Engineer: An arginine on one helix of the target sits among several of the antibody's loops. The target is a helix-turn-helix transcriptional regulator from a Chloroflexota bacterium, possibly just one domain of it: MPGRRARRVLLKREALWDRLDRLNISQNELARRLGISTSHLSRLINGQRCPSPSMRRRLMEVLDCTEFDDLFYVVNGDA

The starting antibody Fv is: VH: EVQLVESGGGLVQPGGSLRLSCAASGLTLSDSSMSWVRQAPGKGLEWVSVFWRSGKTSNADSVKGRFTISRDNSKNTLYLQMNSLRAEDTAVYYCARYPEAKGTDVWGQGTTVTVSS VL: DIQMTQSPSSLSASVGDRVTITCRASQSIVIFLNWYQQKPGKAPKLLIYAASNLYSGVPSRFSGSGSGTDFTLTISSLQPEDFAIYYCQEHYNWDGVFTFGPGTKVDIK

This is the structural model for those sequences.
């Protein structure tokens, strides 16, 4: 049964890039607005690090998104 | 019913040109990244060109400068303009949808391009 | 830029056998690895996305595992309709096009 693996929340990378272009902000500027390092943001984008619930809320606020599915999706993966 | 239908393949001499078309029904092409994937006879799959949802495009090194992917939203059709064709471009060309979350989930049945003298 | 290899290149197995196919990436692709099945004369079909997630409508005998550079597709009990070529594909590198593995041919004895 797939429910035995941890859920993994990932950024929709293409949606993120589209939002940054529309808002005219850089990835470095996004990291600054989120209050995280550029390397931390890169790991979130690459899926090497999963966004916490609070980070997801902050991403949605900064990127002017109202729906989870605008920026994120869920897969089963390693815990 | 979601469907991608390729057309425009055929026999062409080296140095020639062809334009492939991919008509979509049951989906809107601008909602996803779209791609062309080819398969030479008896060989594996090769990703050829991508039209990203953002409007940017990417080409494999093997076709860079020779192939151009484009989209006509009013006709819900993806195109691949192939110039300066070579024998090694002989393949079945598939049109495919790439929604970021779930891999390449919709494929056409392919159109065959044969480049020979 | 990312090179993908698959092992074995071909295999023969009997109905009911457990079949394991491996895929290796030249650098970490995290979990951004898909598996496809292709039957003769047909377009590929997606089986597994994000390394281990079964695509809708795919039989549960198919499973995927792995992360980083090493990935595995398993068919728990091979069926006659599983005669096909299986391809892995990375979707980690957005600077260009994605890369398929060279494929693994599965023949039924």
């Amino acid at each position: 049964m797939p429910g035995r693996r941890a859920r993994r929340v990932l950024l929709k990378r293409e949606a993120l890039w589209d939002r940054l272009d529309r808002l005219n902000i850089s990835q470095n500027e996004l990291a600054r607005r989120l209050g995280i390092s550029t390397s931390h943001l890169s790991r979130l984008i690459n899926g090497q690090r999963c966004p916490s619930p609070s980070m997801r809320r902050r991403l949605m606020e900064v990127l002017d998104c109202t729906e989870f599915d605008d920026l994120f999706y869920v897969v089963n993966g390693d815990a | 019913e979601v469907q991608l239908v390729e057309s425009g393949g055929g026999l062409v001499q080296p140095g020639g040109s062809l334009r492939l078309s991919c008509a979509a029904s049951g989906l809107t092409l601008s909602d996803s990244s779209m791609s062309w994937v080819r398969q030479a006879p008896g060989k594996g799959l090769e990703w050829v060109s991508v039209f990203w949802r953002s409007g940017k495009t990417s080409n494999a090194d093997s076709v860079k400068g020779r192939f151009t992917i484009s989209r006509d939203n009013s006709k819900n059709t993806l195109y691949l303009q192939m110039n300066s064709l070579r024998a090694e471009d002989t393949a079945v060309y598939y049109c495919a949808r790439y929604p970021e979350a779930k891999g390449t989930d919709v494929w056409g049945q392919g159109t065959t391009v044969t480049v020979s003298s | 830029d990312i090179q993908m290899t698959q092992s074995p290149s071909s295999l023969s197995a009997s109905v009911g056998d457990r079949v394991t196919i491996t895929c290796r990436a030249s650098q970490s692709i995290v979990i951004f690895l898909n598996w496809y099945q292709q039957k003769p004369g047909k377009a590929p079909k997606l089986l597994i996305y994000a390394a281990s997630n079964l695509y809708s409508g795919v039989p549960s005998r198919f499973s995927g595992s792995g992360s980083g550079t090493d990935f595995t597709l398993t068919i728990s009990s091979l069926q006659p309709e599983d005669f096909a070529i299986y391809y892995c594909q990375e979707h980690y590198n957005w600077d260009g096009v994605f890369t398929f593995g060279p494929g693994t041919k599965v023949d039924i004895k």

How do I read the comparisons?

Analyst: All structures and outcomes are computed, not measured: each effect comes from comparing scores for predicted interfaces. Numbering is sequential along each chain. Antibody residues carry VH or VL, and the rest, like that arginine, Arg13, are the target's.

Engineer: The first round changes VL isoleucine 31 to aspartate and VL phenylalanine 32 to aspartate, in CDR-L1. What happens?

Analyst: The variant is far inferior by the score. VL Ile31 originally rests against Arg8, and VL Phe32 against Leu10, Arg13, Asn46 and Gly47. No reliable pose emerges, but small charged groups probably substitute poorly for that nonpolar surface, even near arginines.

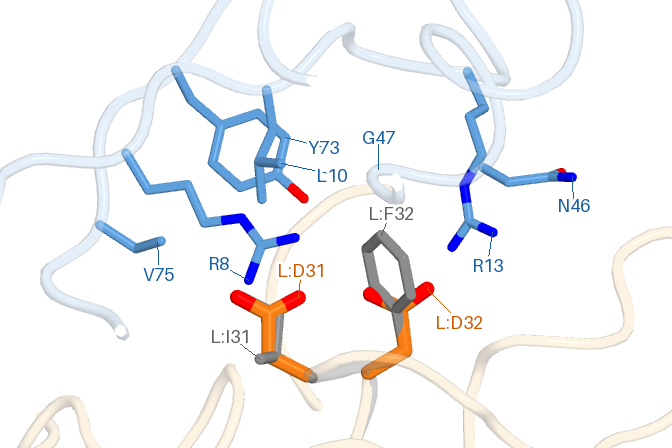
VL isoleucine 31 and phenylalanine 32 to aspartate, overlaid on the earlier pose near Arg8, Leu10 and Arg13, with old side chains gray, new ones orange and target residues blue. Throughout, dashed lines are the polar contacts of just the one model drawn; only those that persist from model to model count as bonds in the text.

Engineer: What about VL tyrosine 92 to glycine, in CDR-L3?

Analyst: By the score, it is inferior. The tyrosine's backbone hydrogen-bonds to Arg13 while its ring lies against Asn46. The new pose is uncertain, but glycine removes the ring and may loosen the loop.

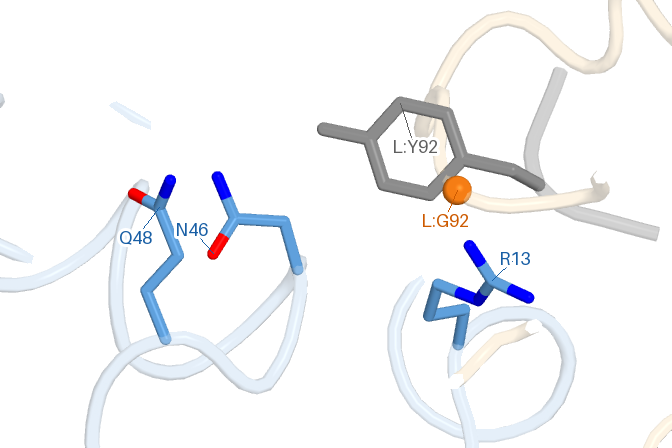
VL tyrosine 92 to glycine, with Arg13, Asn46 and Gln48.

Engineer: And VH serine 33 to glutamate, in CDR-H1, with VL isoleucine 31 to valine?

Analyst: That pair scores as inferior, with no dependable pose. VH Ser33 hydrogen-bonds to Glu14, so glutamate could bring like charges together. The valine shortens the side chain beside Arg8, but its effect isn't separable.

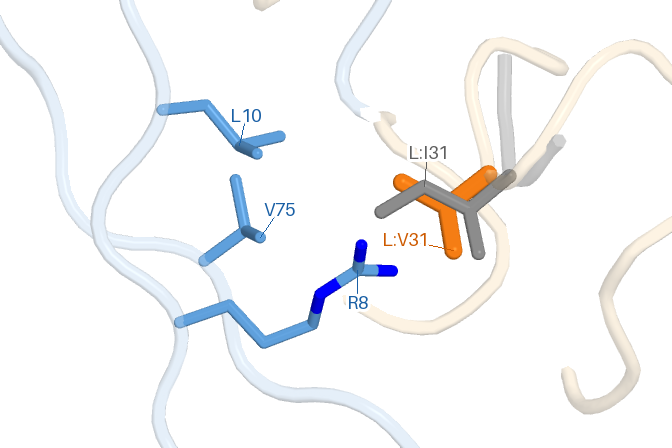
VL isoleucine 31 to valine, with Arg8, Leu10 and Val75.

Engineer: Suppose VH serine 33 goes to arginine, with VL tyrosine 49 to phenylalanine in the framework and VL asparagine 53 to glycine in CDR-L2?

Analyst: The score rates that far inferior, and its placement is unresolved. Arginine complements Glu14 in charge but may be too bulky. VL Tyr49 only grazes Val75, whereas VL Asn53 touches Val75 and hydrogen-bonds to the Asn76 backbone, which a glycine has no side chain to do.

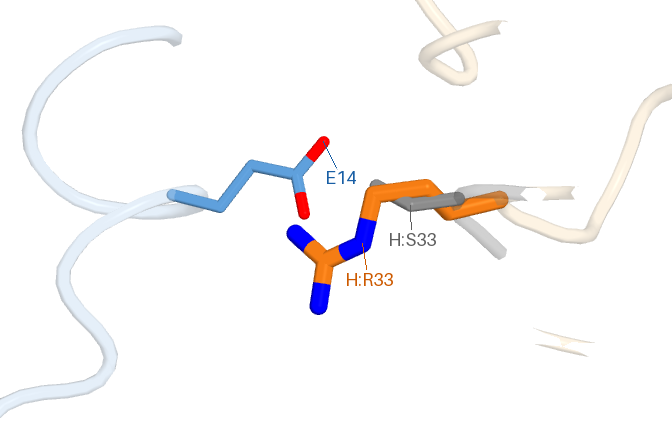
VH serine 33 to arginine, overlaid on the earlier pose near Glu14.

Engineer: How about VH serine 33 to asparagine, VL isoleucine 31 to valine and VL tyrosine 49 to glutamate?

Analyst: Inferior by the score, so the start remains the best design so far. Without a trustworthy pose, I can only suggest that asparagine fits Glu14 less well, or that a charge is unwelcome near nonpolar Val75.

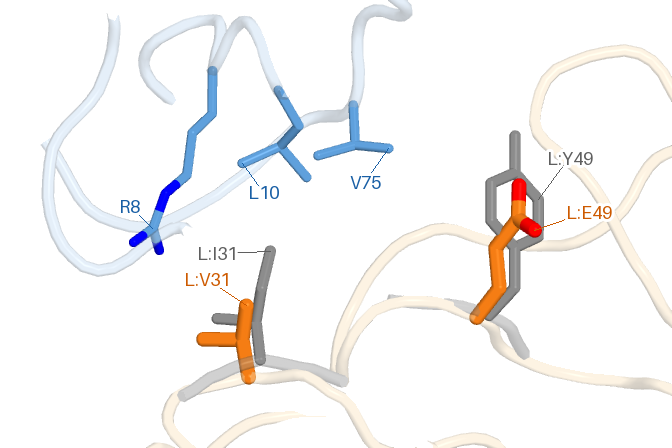
VL isoleucine 31 to valine and tyrosine 49 to glutamate, overlaid on the earlier pose near Arg8, Leu10 and Val75.

Engineer: What does VH glutamate 100 to isoleucine do in CDR-H3?

Analyst: It makes the design far inferior by the score. Despite the like charge of Glu14, the glutamate hydrogen-bonds to the backbone of Arg13 and Glu14 and lies along Lys12. Isoleucine's side chain cannot accept hydrogen bonds, a likely cause, though its pose is unsettled.

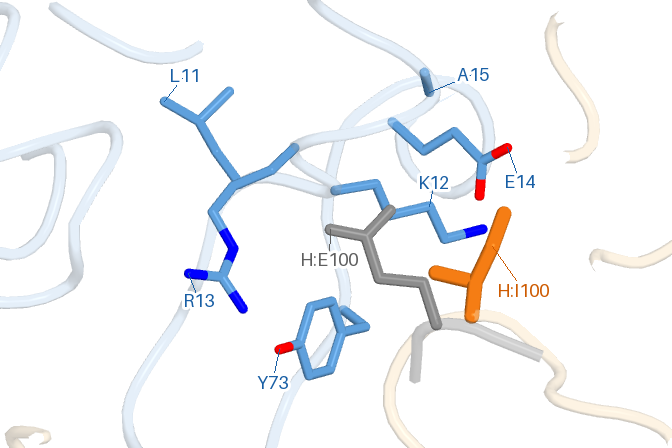
VH glutamate 100 to isoleucine, overlaid on the earlier pose near Lys12, Arg13 and Glu14.

Engineer: And VH alanine 101 to proline, in CDR-H3, with VL isoleucine 31 to valine?

Analyst: This is superior by the score, and both replacements carry forward. Proline keeps alanine's contact with Tyr73 and may stiffen the loop. Valine meets Val75 where isoleucine met Arg8, and VL Asn53 trades its Val75 contact for a hydrogen bond to the Val74 backbone. Neither replacement can take sole credit.

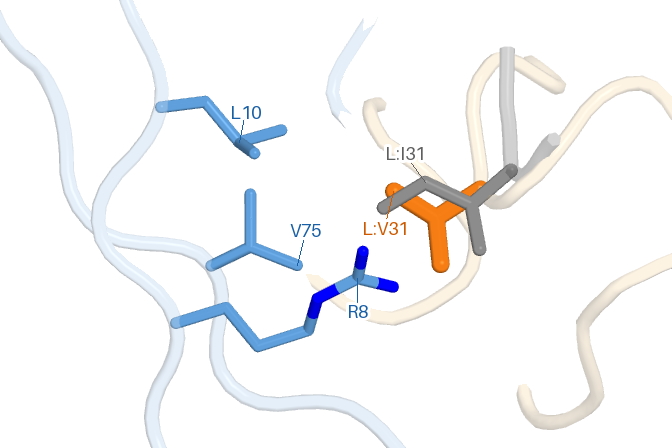
VL isoleucine 31 to valine, with Arg8, Leu10 and Val75.

Engineer: From there, VL valine 30 to methionine, in CDR-L1, and VL asparagine 53 to arginine?

Analyst: They come out far inferior by the score, with no clear pose. VL Val30 sits against Gly47, and VL Asn53 bonds to the backbone of Val74 and Asn76. Longer side chains may not fit these close approaches.

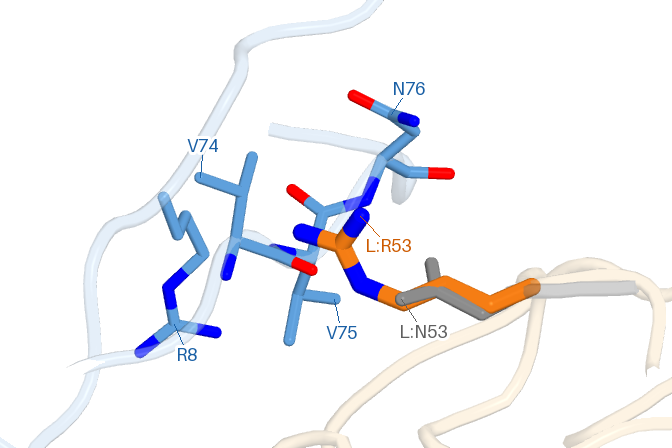
VL asparagine 53 to arginine, overlaid on the earlier pose near Val74, Val75 and Asn76.

Engineer: What of VH glutamate 100 to aspartate with VL phenylalanine 32 to leucine?

Analyst: By the score, far inferior. Glutamate reaches the backbone of Arg13, Glu14 and Ala15, while the shorter aspartate bonds only to that of Arg13. Leucine merely brushes Leu10 and Asn46, where the ring sat snugly. Both reach and packing seem to suffer.

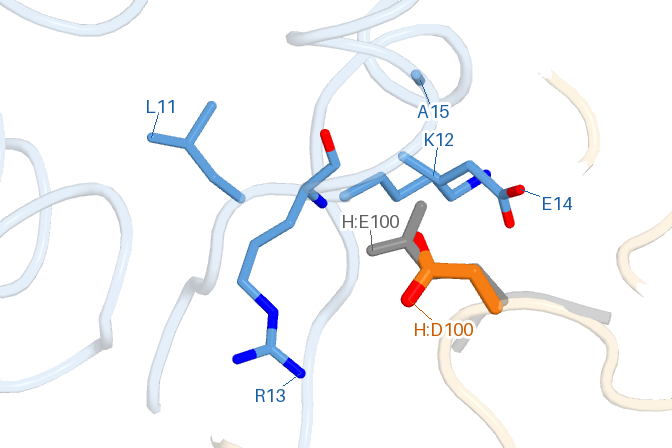
VH glutamate 100 to aspartate, with Lys12, Arg13, Glu14 and Ala15.

Engineer: And VH glutamate 100 to aspartate with VL asparagine 53 to aspartate?

Analyst: The result is inferior by the score. VH Asp100 keeps the Arg13 and Glu14 backbone bonds but misses Ala15. VL Asp53 touches Val75 and loses both backbone bonds, perhaps because it lacks the amide's hydrogen-bond donor.

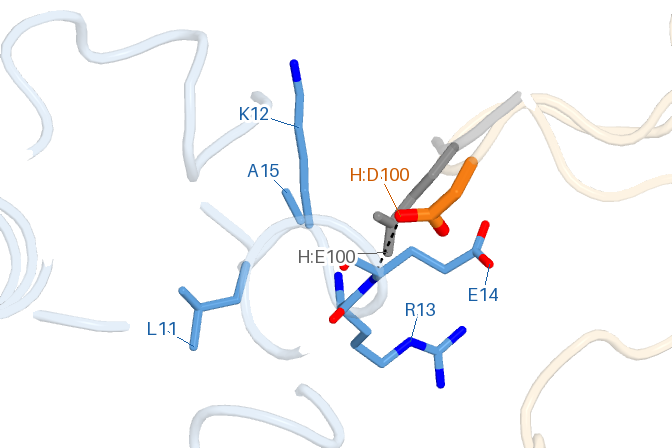
VH glutamate 100 to aspartate, with Arg13, Glu14 and Ala15.

Engineer: Take VH arginine 53 to glutamine in CDR-H2, VL serine 52 to alanine in CDR-L2 and VL tryptophan 94 to leucine in CDR-L3.

Analyst: Together they are inferior by the score. Glutamine loses the backbone-mediated bond to Glu14. Alanine gives up serine's bond to Asn76, though its backbone bonds to Arg5. Leucine keeps Arg13 but exchanges Glu14 for Trp17. A new salt bridge from VH Glu100 to Arg13 apparently doesn't compensate.

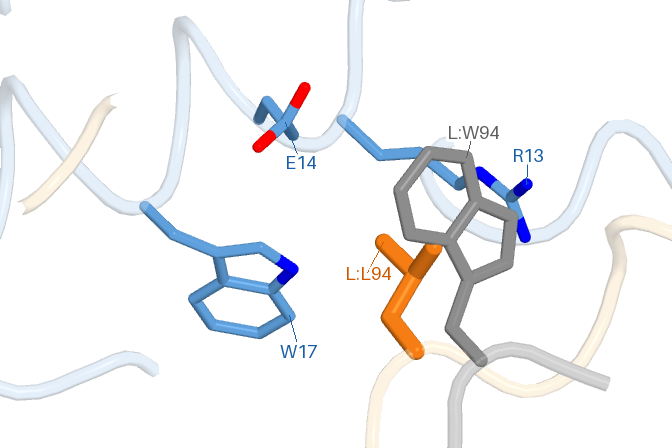
VL tryptophan 94 to leucine, with Arg13, Glu14 and Trp17.

Engineer: What about VL phenylalanine 32 to tyrosine alone?

Analyst: The score finds it superior, making it the best design so far. The ring keeps Leu10, Asn46 and Gly47 and adds Arg13. No hydrogen bond appears for the hydroxyl, so fuller packing is the likelier reason.

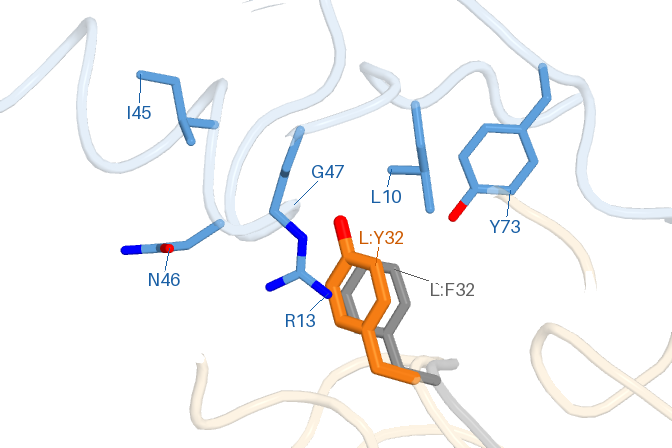
VL phenylalanine 32 to tyrosine, with Leu10, Arg13, Asn46 and Gly47.

Engineer: Then VL tyrosine 92 to histidine and VL tryptophan 94 to threonine?

Analyst: That variant is far inferior by the score. Histidine keeps the backbone bond to Arg13 and bonds to the Asn46 backbone, but loses tyrosine's packing on Asn46 and its current bond to Gln48. Tryptophan covers Arg13, Glu14 and Trp17, and threonine only Trp17. Smaller side chains probably leave this helix poorly covered.

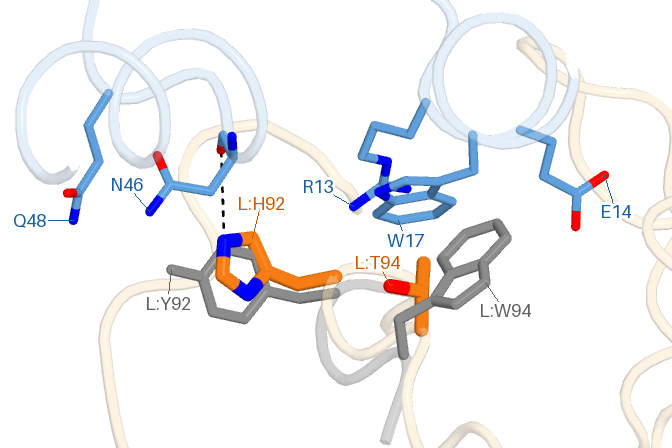
VL tyrosine 92 to histidine and tryptophan 94 to threonine, with Arg13, Glu14, Trp17, Asn46 and Gln48.

Engineer: How do VH proline 99 to threonine in CDR-H3, VL tyrosine 32 to phenylalanine and VL tryptophan 94 to phenylalanine fare?

Analyst: They are superior by the score, and all carry forward. VL Phe94 keeps tryptophan's partners, while VL Phe32 lets go of Leu10 and Gly47. VH position 99 has no stable contact either way, but threonine may let the loop resettle: VH Tyr98 gains contact with Glu14, and VH Glu100 loses its Ala15 bond but forms a salt bridge with Arg13. The credit belongs to the combination.

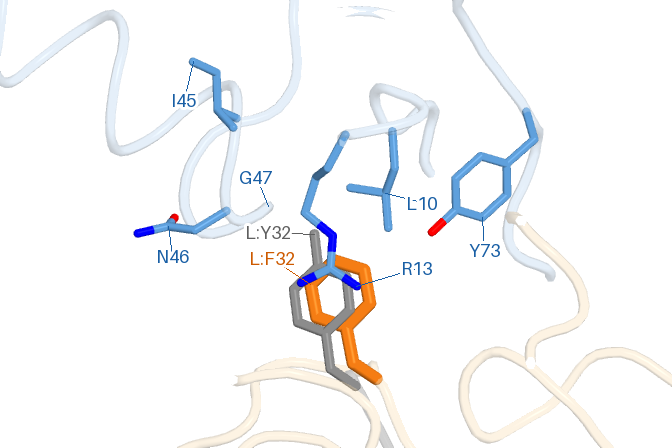
VL tyrosine 32 to phenylalanine, with Leu10, Arg13, Asn46 and Gly47.

Engineer: And VH lysine 56 to arginine in CDR-H2, with VL phenylalanine 32 to tyrosine and VL phenylalanine 94 to tryptophan?

Analyst: Inferior, by the score. Tyrosine regains Leu10 and Gly47, tryptophan meets the same residues as phenylalanine, and VH position 56 stays out of steady contact. The contacts don't explain the drop.

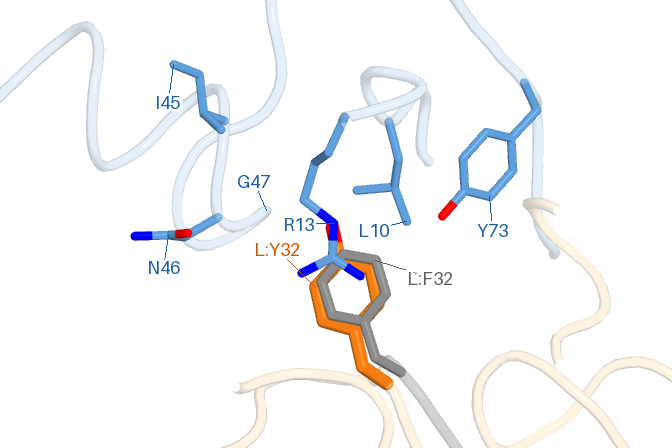
VL phenylalanine 32 to tyrosine, with Leu10, Arg13, Asn46 and Gly47.

Engineer: What follows from VH serine 33 to threonine, plus VH tyrosine 98 to phenylalanine and VH glutamate 100 to aspartate in CDR-H3?

Analyst: The score places this round as inferior. Threonine preserves the Glu14 bond, but phenylalanine lacks the hydroxyl that bonds to Arg13. Aspartate keeps the salt bridge yet loses the Glu14 backbone bond. Either loss could matter.

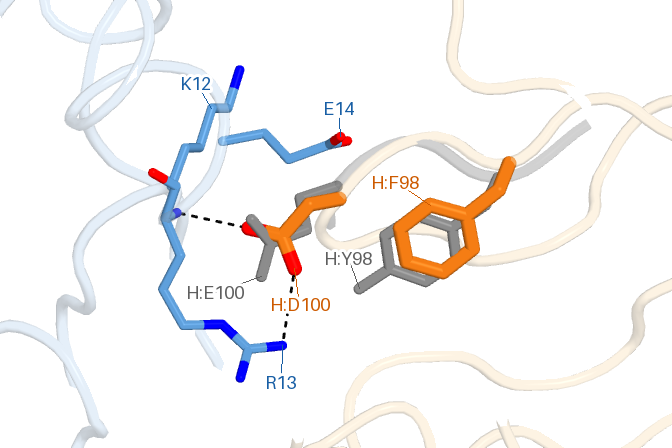
VH glutamate 100 to aspartate and tyrosine 98 to phenylalanine, with Lys12, Arg13 and Glu14.

Engineer: And VH tyrosine 98 to methionine with VL asparagine 53 to glycine?

Analyst: That design is far inferior by the score. Methionine holds neither Arg13 nor Glu14, and glycine drops the Val74 and Asn76 backbone bonds. Both the helix and the strand appear to lose an anchor.

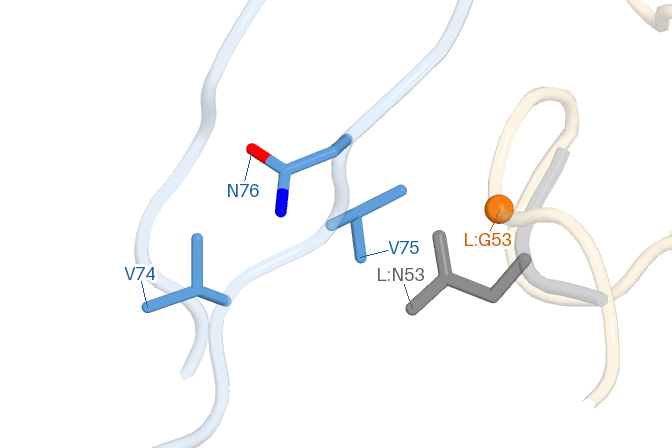
VL asparagine 53 to glycine, with Val74, Val75 and Asn76.

Engineer: What about VL valine 30 to isoleucine and VL tyrosine 92 to phenylalanine?

Analyst: The pair is about level by the score and isn't kept. Isoleucine adds Gln48 to the Gly47 contact. Phenylalanine preserves the Asn46 packing and the backbone bond to Arg13, suggesting that the ring matters more than the hydroxyl.

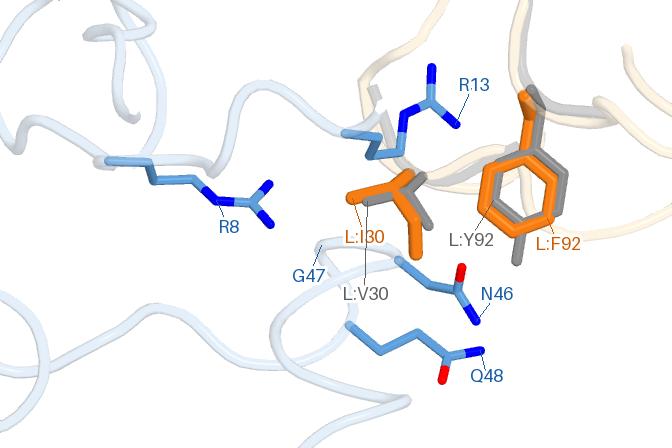
VL valine 30 to isoleucine and tyrosine 92 to phenylalanine, with Arg13, Asn46, Gly47 and Gln48.

Engineer: Which design is best overall?

Analyst: The one with VH Thr99, VH Pro101, VL Val31 and VL Phe94. It is far superior to the start by the score, with a moderately confident predicted interface, though real binding is unknown. Its sequence is: VH: EVQLVESGGGLVQPGGSLRLSCAASGLTLSDSSMSWVRQAPGKGLEWVSVFWRSGKTSNADSVKGRFTISRDNSKNTLYLQMNSLRAEDTAVYYCARYTEPKGTDVWGQGTTVTVSS VL: DIQMTQSPSSLSASVGDRVTITCRASQSIVVFLNWYQQKPGKAPKLLIYAASNLYSGVPSRFSGSGSGTDFTLTISSLQPEDFAIYYCQEHYNFDGVFTFGPGTKVDIK

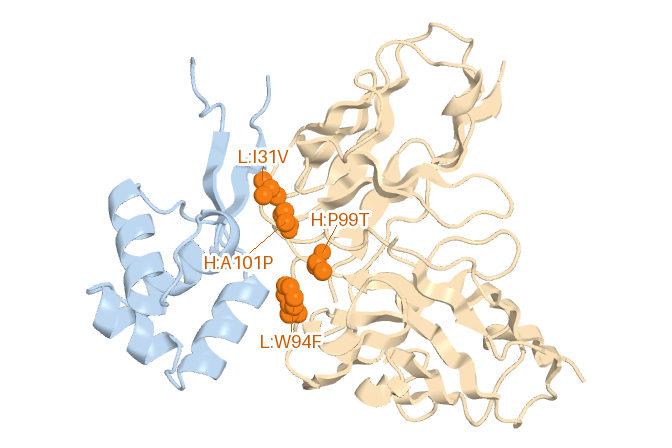
The final complex, with the target pale blue, the antibody pale orange and side chains differing from the start as orange spheres.

Engineer: So what does this target want from a binder?

Analyst: The predictions favor surrounding Arg13 and Glu14 with aromatic rings and well-placed polar groups. That means rings at VL 32, 92 and 94, tyrosine at VH 98, a small hydroxyl at VH 33, and glutamate at VH 100, long enough to reach both the helix backbone and Arg13's charge. Along the strand, they favor asparagine at VL 53 for the Val74 and Asn76 backbone, and compact nonpolar residues at VH 101 and VL 31, near Tyr73 and Val75.

They disfavor swapping those rings for small or aliphatic side chains, shortening VH Glu100 or making it nonpolar, putting a charge at VH 33, and putting glycine or a charge at VL 53. Most of that evidence comes from combined replacements, so it is firmest for keeping VH Glu100 and a ring at VL 92.